# Design review: a nanobody against a Micromonospora anti-sigma factor antagonist

The site on this anti-sigma factor antagonist from Micromonospora mixes several kinds of chemistry. Its helices present a tryptophan and small polar side chains among arginines, while the neighboring strands offer a hydrophobic patch. A nanobody has to cover the nonpolar surface while accommodating the positive charges around it.

Target sequence: MSVVGARFVVMGQREDRFHVEISVDDHVVDVRATGEVDIATVAAFRSALWSAPARPVLRLDLSGVRVLSAAGVRALVAAHLRIRARGGELVLLRPDPVVVRVLRATGLHRVIPIVDPCADRELVAC

Starting nanobody: QVQLQESGGGLVQAGGSLRLSCAASGSIFNIVKTDWDRQAPGKQRELVATISHLGIIDYADSVKGRFTISRDNAKNTVYLQMNSLKPEDTAVYYCNAIKLIGDDGDETYWGQGTQVTVSS

Predicted structure:
């Protein structure tokens, strides 16, 4: 059974520094994060990722993420491992160039697939 | 540090109903998701239903429309209402809960299970 078209919005703590939208389809869960992922907001980020129902693919849209701190990177690693343990796959969508730089500096780009990276807007794959 | 206790299982005829309970005790702060899984003899454990602290609910295709998961926060209990039961629903039902630990960890806790047997 699927919850096709269902959407859930998670607001970050205090101020609208961070929020997440979750959309559930038969084979994919789409999670769109917007704002800053840092020590003050990572709890909301993790809560959203851990709340997502199991699907073969979880697509995490990072196009609205302006900051990804070390805490955010650790959260991505933990989510990746948990999703893989359940037979799924985490995929990162459209990270902003600043976020791509963080992902590359930490080596996470080699571990978690990135689709449509925004490091070069002239590339079709961005 | 979290204890989960399932109850409500038993023997029921096909078409009947049962309500399972998963009561949580201990250090239950930061539990973010509770699942019901089931395991029939000789089969792999499968996810049946999930409810998150955000209210996100999902079901396995095989139980959709027949089972309902819900939560009573005052009692720290998650329920699984099982209607229109079929013999293939026969299994041990386990609840499990995921607790976030610190800023980058998590732990999963399991109950001991409760037997559900559906006779035809």
């Amino acid at each position: 059974m699927s919850v096709v078209g269902a959407r859930f919005v998670v607001m970050g703590q205090r101020e609208d520094r961070f929020h997440v939208e979750i959309s559930v389809d038969d084979h994919v869960v789409d999670v769109r994060a917007t704002g800053e992922v840092d020590i003050a907001t990572v709890a909301a980020f993790r809560s959203a990722l851990w709340s997502a129902p199991a699907r073969p693919v979880l697509r995490l849209d990072l196009s609205g993420v302006r900051v990804l701190s070390a805490a955010g990177v650790r959260a991505l690693v933990a989510a990746h491992l948990r999703i893989r343990a359940r037979g799924g796959e985490l995929v990162l969508l459209r990270p902003d160039p600043v976020v791509v730089r963080v992902l590359r500096a930490t080596g996470l780009h080699r571990v978690i697939p990135i689709v449509d990276p925004c490091a070069d807007r002239e590339l079709v794959a961005c | 540090q979290v204890q989960l206790q399932e109850s409500g299982g038993g023997l029921v005829q096909a078409g009947g109903s049962l309500r399972l309970s998963c009561a949580a005790s201990g250090s239950i702060f930061n539990i973010v998701k509770t699942d019901w899984d089931r395991q029939a003899p000789g089969k792999q454990r499968e996810l049946v239903a999930t409810i998150s602290h955000l209210g996100i609910i999902d079901y396995a295709d095989s139980v959709k429309g027949r089972f309902t998961i819900s939560r009573d926060n005052a009692k720290n209990t998650v329920y699984l209402q099982m209607n229109s039961l079929k013999p293939e629903d026969t299994a041990v039902y386990y609840c499990n809960a995921i607790k976030l630990i610190g800023d980058d960890g998590d732990e999963t806790y399991w109950g001991q299970g409760t037997q559900v047997t559906v006779s035809s």

Every structure here is computed, and every binding outcome is inferred from those models rather than measured.

At the start, the binder's CDR2 lays Leu54 and Ile56 across target Phe8, Val10, Ile22 and Ser51, and its Asp58 pairs with target Arg55. CDR3 runs along target Arg46, Trp50, Arg74 and Arg82. In CDR1, Lys33 lies near target Arg86. Each variant is compared with the parent, meaning the best design up to that point.

## 1. D58E/I98G

With D58E/I98G, predicted affinity falls. In CDR2, Glu58 keeps the aspartate's salt bridge to target Arg55 and its contact with Pro53, and also reaches Val3. In CDR3, Ile98 rests against target Arg82, whereas glycine only grazes Trp50. The lost side chain is a plausible cause, though the two edits cannot be separated.

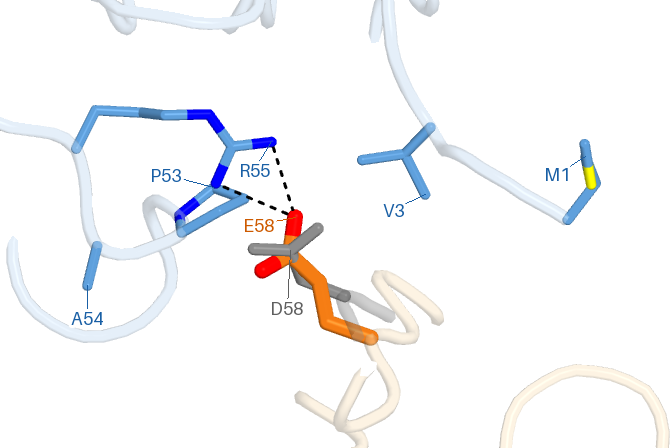
D58E beside target Val3, Pro53 and Arg55, with the old side chain in gray, the new one in orange and target residues in blue. Dashes in these pictures mark polar contacts in a single prediction; the discussion ignores those that don't recur across predictions.

## 2. G55N/D106E

G55N/D106E comes out ahead in the prediction and becomes the parent. Binder position 55 only brushes target Phe8, before and after. In CDR3, Glu106 retains the hydrogen bond and packing with target Trp50 but gives up the salt bridge to Arg82. Binder Lys33 is no longer close to target Arg86, although it now lies near Arg82. These contacts do not clearly explain the gain.

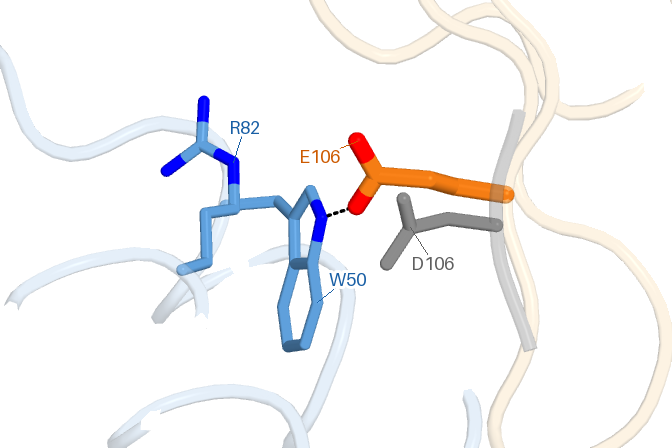
D106E with target Trp50 and Arg82.

## 3. K33E/L54Y

K33E/L54Y is predicted to weaken binding greatly. Glu33 removes the like-charge pairing with target Arg82 and hydrogen-bonds to Trp50. Tyr54 keeps leucine's contacts with target Val10 and Ser51 and spreads onto Gly12, Ser47 and Ala48.

Elsewhere, CDR3 gains contacts, but binder His53 leaves target Ser47, and binder Asp58 loses both Pro53 and its salt bridge to Arg55. The bulkier ring may displace CDR2, so that local gains come at the expense of the rest of the loop.

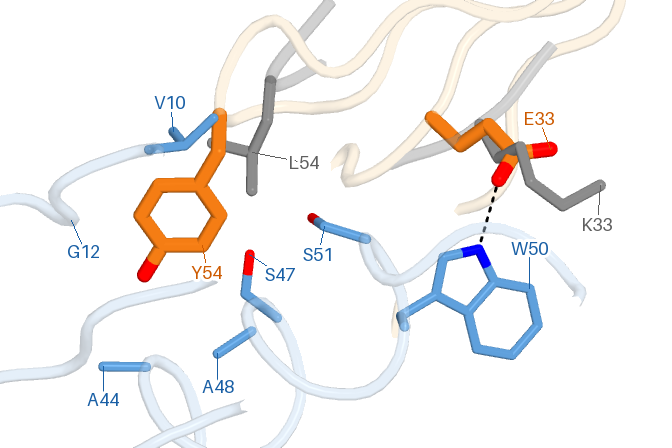
L54Y and K33E among target residues including Val10, Ser47, Trp50 and Ser51.

## 4. K33R/S52T

Predicted affinity falls sharply with K33R/S52T. Arg33 lies against target Trp50 and hydrogen-bonds to the backbone of Trp50 and Ala52, but its charge is near both Arg82 and Arg86, where lysine's is near only Arg82. Binder Thr52 touches target Ser51 as serine does. Binder Val32 loses target Ser47, and Ile56 loses target Ile22. Charge repulsion or crowding by the new side chains could be responsible.

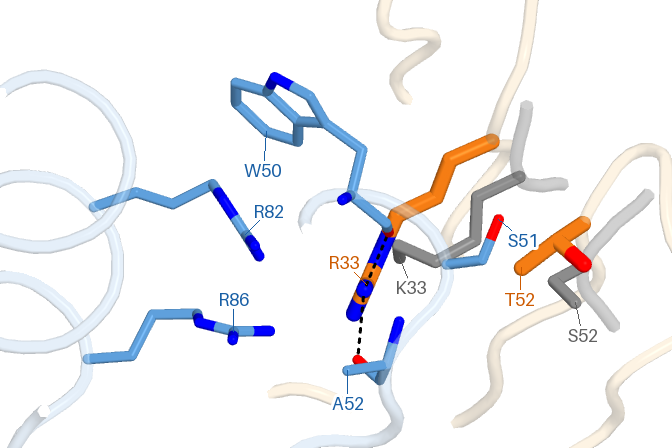
K33R and S52T with target Trp50, Ser51, Ala52, Arg82 and Arg86.

## 5. K33W/G102D

The K33W/G102D variant comes out far behind in the prediction. In the parent, Lys33 is near target Arg82 and CDR3's Gly102 skims Arg46. The variant cannot be placed reliably on the target, so there are no new contacts to interpret. An indole may be too large at position 33, or the loop may need glycine's flexibility at 102.

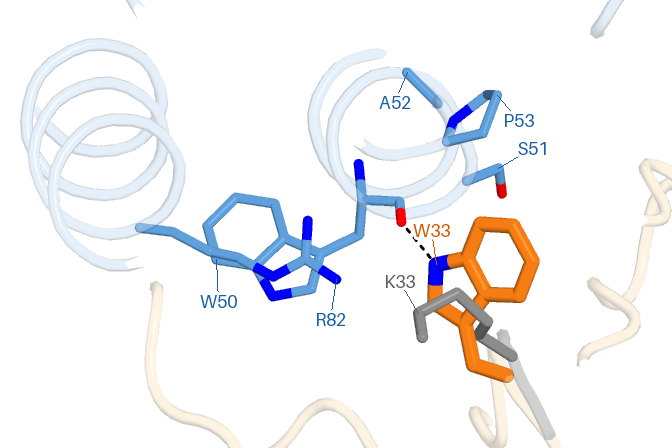
K33W in the vicinity of target Trp50, Ser51 and Arg82.

## 6. L54V/L100T

L54V/L100T is expected to hurt binding badly. Val54 touches target Phe8 instead of Val10 and Ser51, while binder Ile56 loses its own contact with Phe8. In CDR3, Leu100 spans target Arg46, Ser47 and Trp50, but threonine reaches only Arg46. Both edits shorten a leucine, which suggests that nonpolar reach matters at one or both positions.

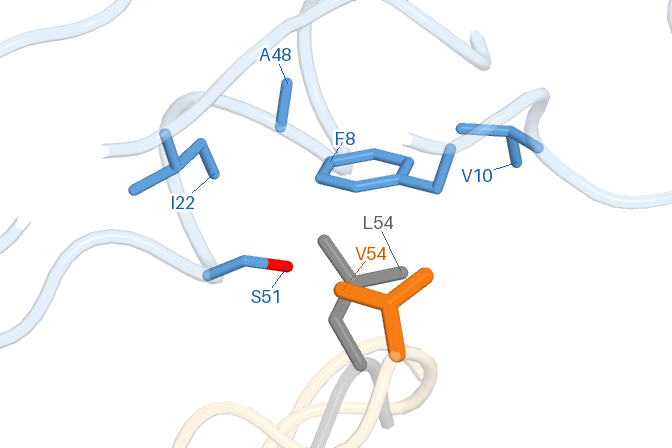
L54V with target Phe8, Val10, Ile22, Ala48 and Ser51.

## 7. I56L/D58G

Together, I56L and D58G are predicted to destabilize the complex severely. The parent's Ile56 sits among target Phe8, Ile22, Ser51 and Pro53, and its Asp58 pairs with Arg55. No dependable binding geometry emerges for the variant. Reshaping a hydrophobic contact while deleting the nearby salt bridge probably leaves CDR2 poorly anchored.

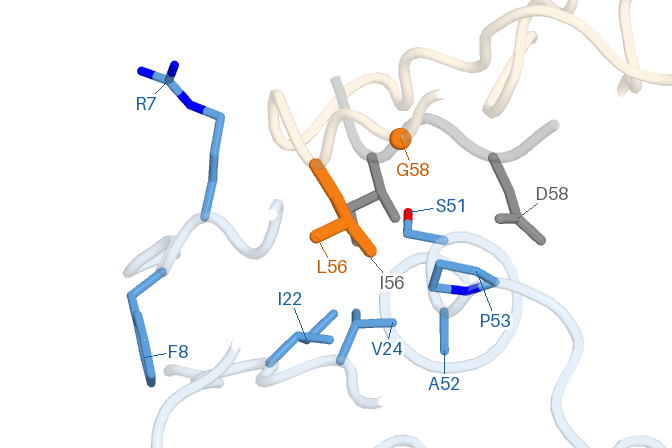
I56L and D58G near target Phe8, Ile22, Ser51 and Pro53.

## 8. V32N/I98S

For V32N/I98S, predicted affinity falls steeply. In CDR1, Asn32 turns valine's packing against target Ser47 into a hydrogen bond and also meets Trp50. Ser98 still touches target Trp50, as isoleucine does in the parent. Binder Asp104 gains a backbone hydrogen bond to target Arg46, while Leu54 loses target Ser51. Both edits put polar groups beside the indole, where the new bonds may not repay the cost of shedding water.

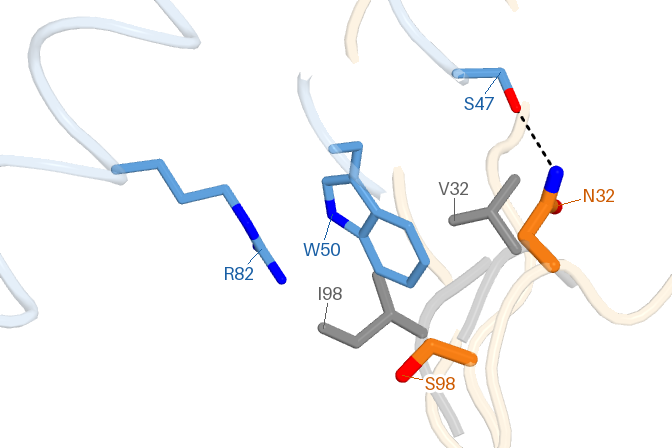
V32N and I98S with target Ser47, Trp50 and Arg82.

## 9. K33T/D103V

K33T/D103V is predicted to strengthen binding, and both edits carry forward. Thr33 makes only glancing contact with target Trp50, but it removes the positive charge near Arg82. In CDR3, Val103 exchanges the aspartate's salt bridge to target Arg74 for packing against Val42, Ala71 and Arg74, plus a backbone hydrogen bond to Arg46. Binder Glu106 loses its packing against Trp50.

Relief of repulsion and better nonpolar burial may both contribute. An arginine has a hydrocarbon stem as well as a charged tip, so its partner need not be an acid.

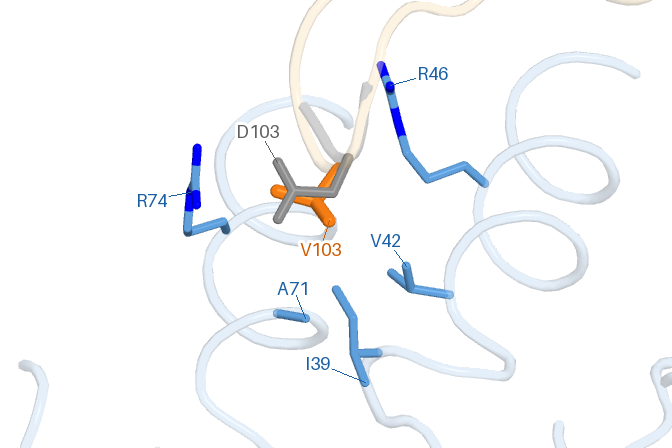
D103V among target Ile39, Val42, Arg46, Ala71 and Arg74.

## 10. V32A/H53D

Predicted affinity rises with V32A/H53D, which becomes the parent. Ala32 stays against target Trp50 and lets go of Ser47. In CDR2, His53 leans on target Ser47 and hydrogen-bonds to Ser51, whereas Asp53 hydrogen-bonds to Ser47. A carboxylate is a good acceptor for a serine hydroxyl, and the smaller alanine may make room for it, but neither edit is tested alone.

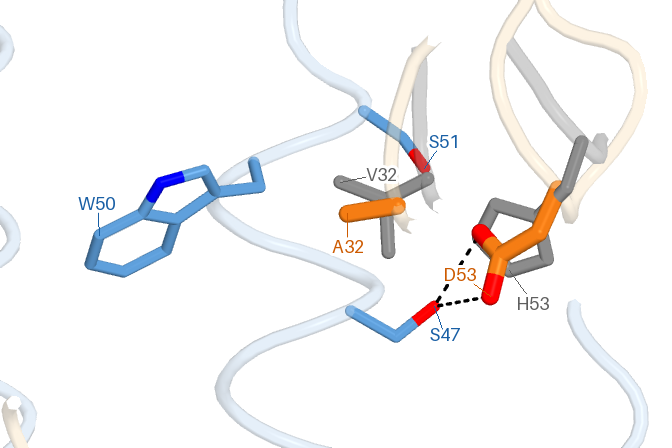
H53D and V32A with target Ser47, Trp50 and Ser51.

## 11. T33W/G105E

T33W/G105E lands far behind the parent in the prediction. Thr33 lightly touches target Trp50 and Arg82, and Gly105 in CDR3 bonds to Arg46 through its backbone. After the edits, the binder's placement is uncertain. Variant 5 also has Trp33 and behaves the same way, which points to limited room there, although Glu105 may contribute.

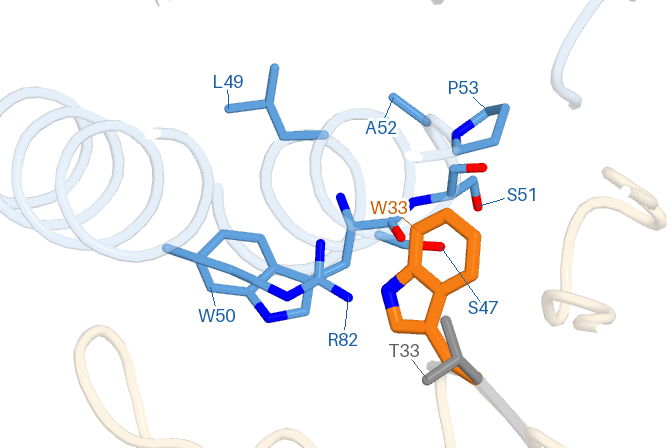
T33W, with the variant overlaid on the parent's pose, near target Ser47, Trp50 and Arg82.

## 12. S52G/I56L

S52G/I56L is expected to hurt binding. Binder Ser52 sits against target Ser51 and hydrogen-bonds to it, while glycine hardly reaches it. Leu56 keeps target Ile22 and picks up Pro53, but loses Phe8 and Ser51. Along with variant 7, this suggests that isoleucine's branching fits the patch better, though both variants also remove a polar contact.

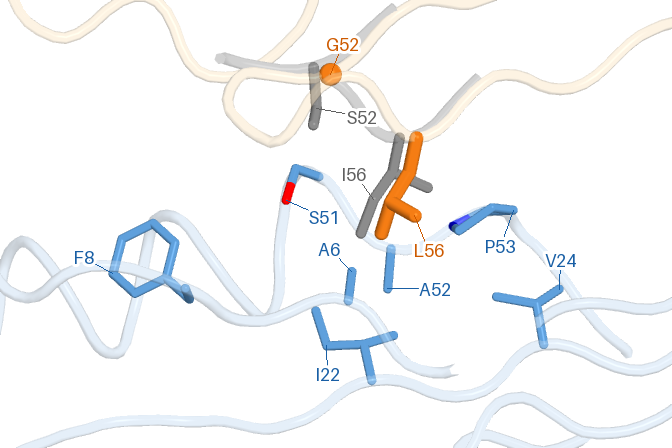
I56L and S52G near target Phe8, Ile22, Ser51 and Pro53.

## 13. D53H/I98E

D53H/I98E is predicted to weaken binding by a wide margin. The restored His53 still hydrogen-bonds to target Ser47. Ile98 has only marginal contact with target Trp50 and Arg82 in this parent, whereas Glu98 packs and hydrogen-bonds with Trp50 and forms a salt bridge with Arg82. Binder Glu106 gains a salt bridge to target Arg46, and Ala32 loses target Trp50.

These mostly attractive contacts do not explain the result. Partly burying a carboxylate at 98 may be costly, as may giving up Asp53.

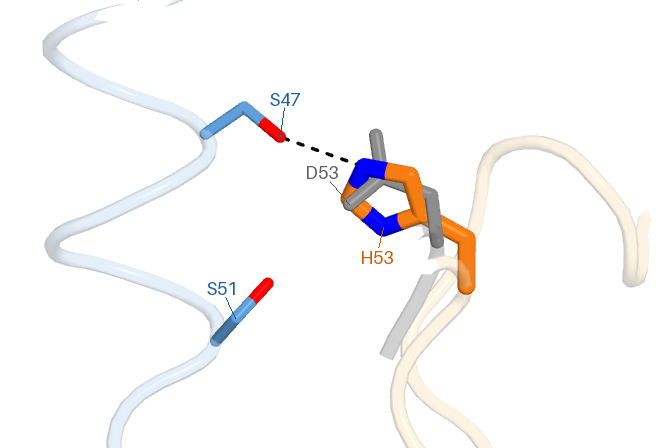
D53H with target Ser47 and Ser51.

## 14. D53S/G105W

The prediction puts D53S/G105W behind the parent. Ser53 loses the hydrogen bond to target Ser47 and only brushes that residue and Ser51. Trp105 keeps glycine's backbone bond to target Arg46, but its ring adds no contact. The missing hydrogen bond is the simplest explanation, although replacing a loop glycine may carry its own cost.

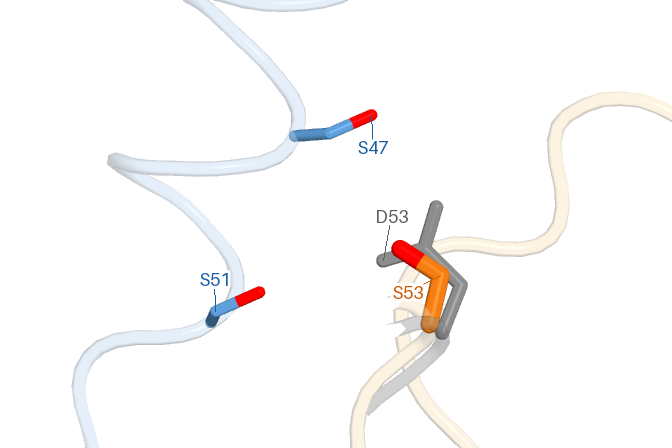
D53S beside target Ser47 and Ser51.

## 15. I56D/D58M

I56D/D58M is predicted to destabilize the complex greatly. In the parent, Ile56 covers target Phe8, Ile22 and Ser51, and Asp58 engages Pro53 and Arg55. The variant's model is too uncertain to assign contacts. A chemical mismatch is likely, since the edits offer a charge to the hydrophobic patch and a neutral side chain to the arginine.

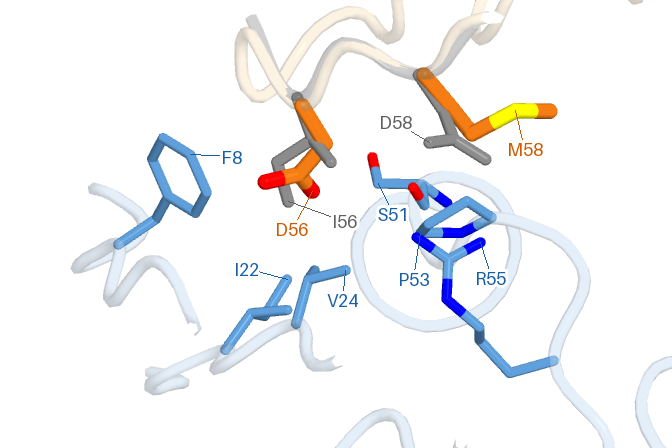
I56D and D58M, with the variant overlaid on the parent's pose, near target Phe8, Ile22, Pro53 and Arg55.

## The resulting design

The best design is variant 10, which carries V32A/K33T/H53D/G55N/D103V/D106E. It comes out far ahead of the starting nanobody in the prediction, and its interface is modelled with confidence.

Final sequence: QVQLQESGGGLVQAGGSLRLSCAASGSIFNIATTDWDRQAPGKQRELVATISDLNIIDYADSVKGRFTISRDNAKNTVYLQMNSLKPEDTAVYYCNAIKLIGVDGEETYWGQGTQVTVSS

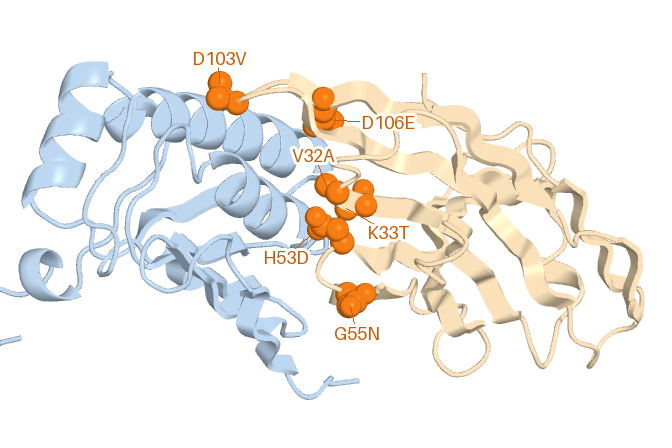
The final complex, with the target in pale blue, the binder in pale orange and side chains that differ from the start as orange spheres.

## What this target wants

Because the edits come in pairs, preferences at single positions are inferences. In CDR2, the predictions favor aliphatic side chains of a particular shape: Leu54 against target Val10, Ala48 and Ser51, and Ile56 against Phe8, Ile22 and Ser51. Short polar residues flank them, with Ser52 bonding to target Ser51, Asp53 to Ser47 and Asp58 to Arg55.

In CDR3, the favored arrangement puts Leu100 across target Arg46 and Trp50 and a small hydrophobic residue, Val103, against Val42, Ala71 and Arg74. The binder's backbone at 102, 103 and 105 holds target Arg46, while Asp104 pairs with Arg74 and Glu106 bonds to Trp50. Around that tryptophan, the predictions favor uncharged binder residues: small ones at 32 and 33, and isoleucine at 98.

The predictions argue against bulk or charge at binder position 33, shortening the leucines, reshaping or charging Ile56, and removing the acid at 58. They also give little support to adding polar contacts near target Trp50 for their own sake, since several variants gain such bonds and still come out far behind.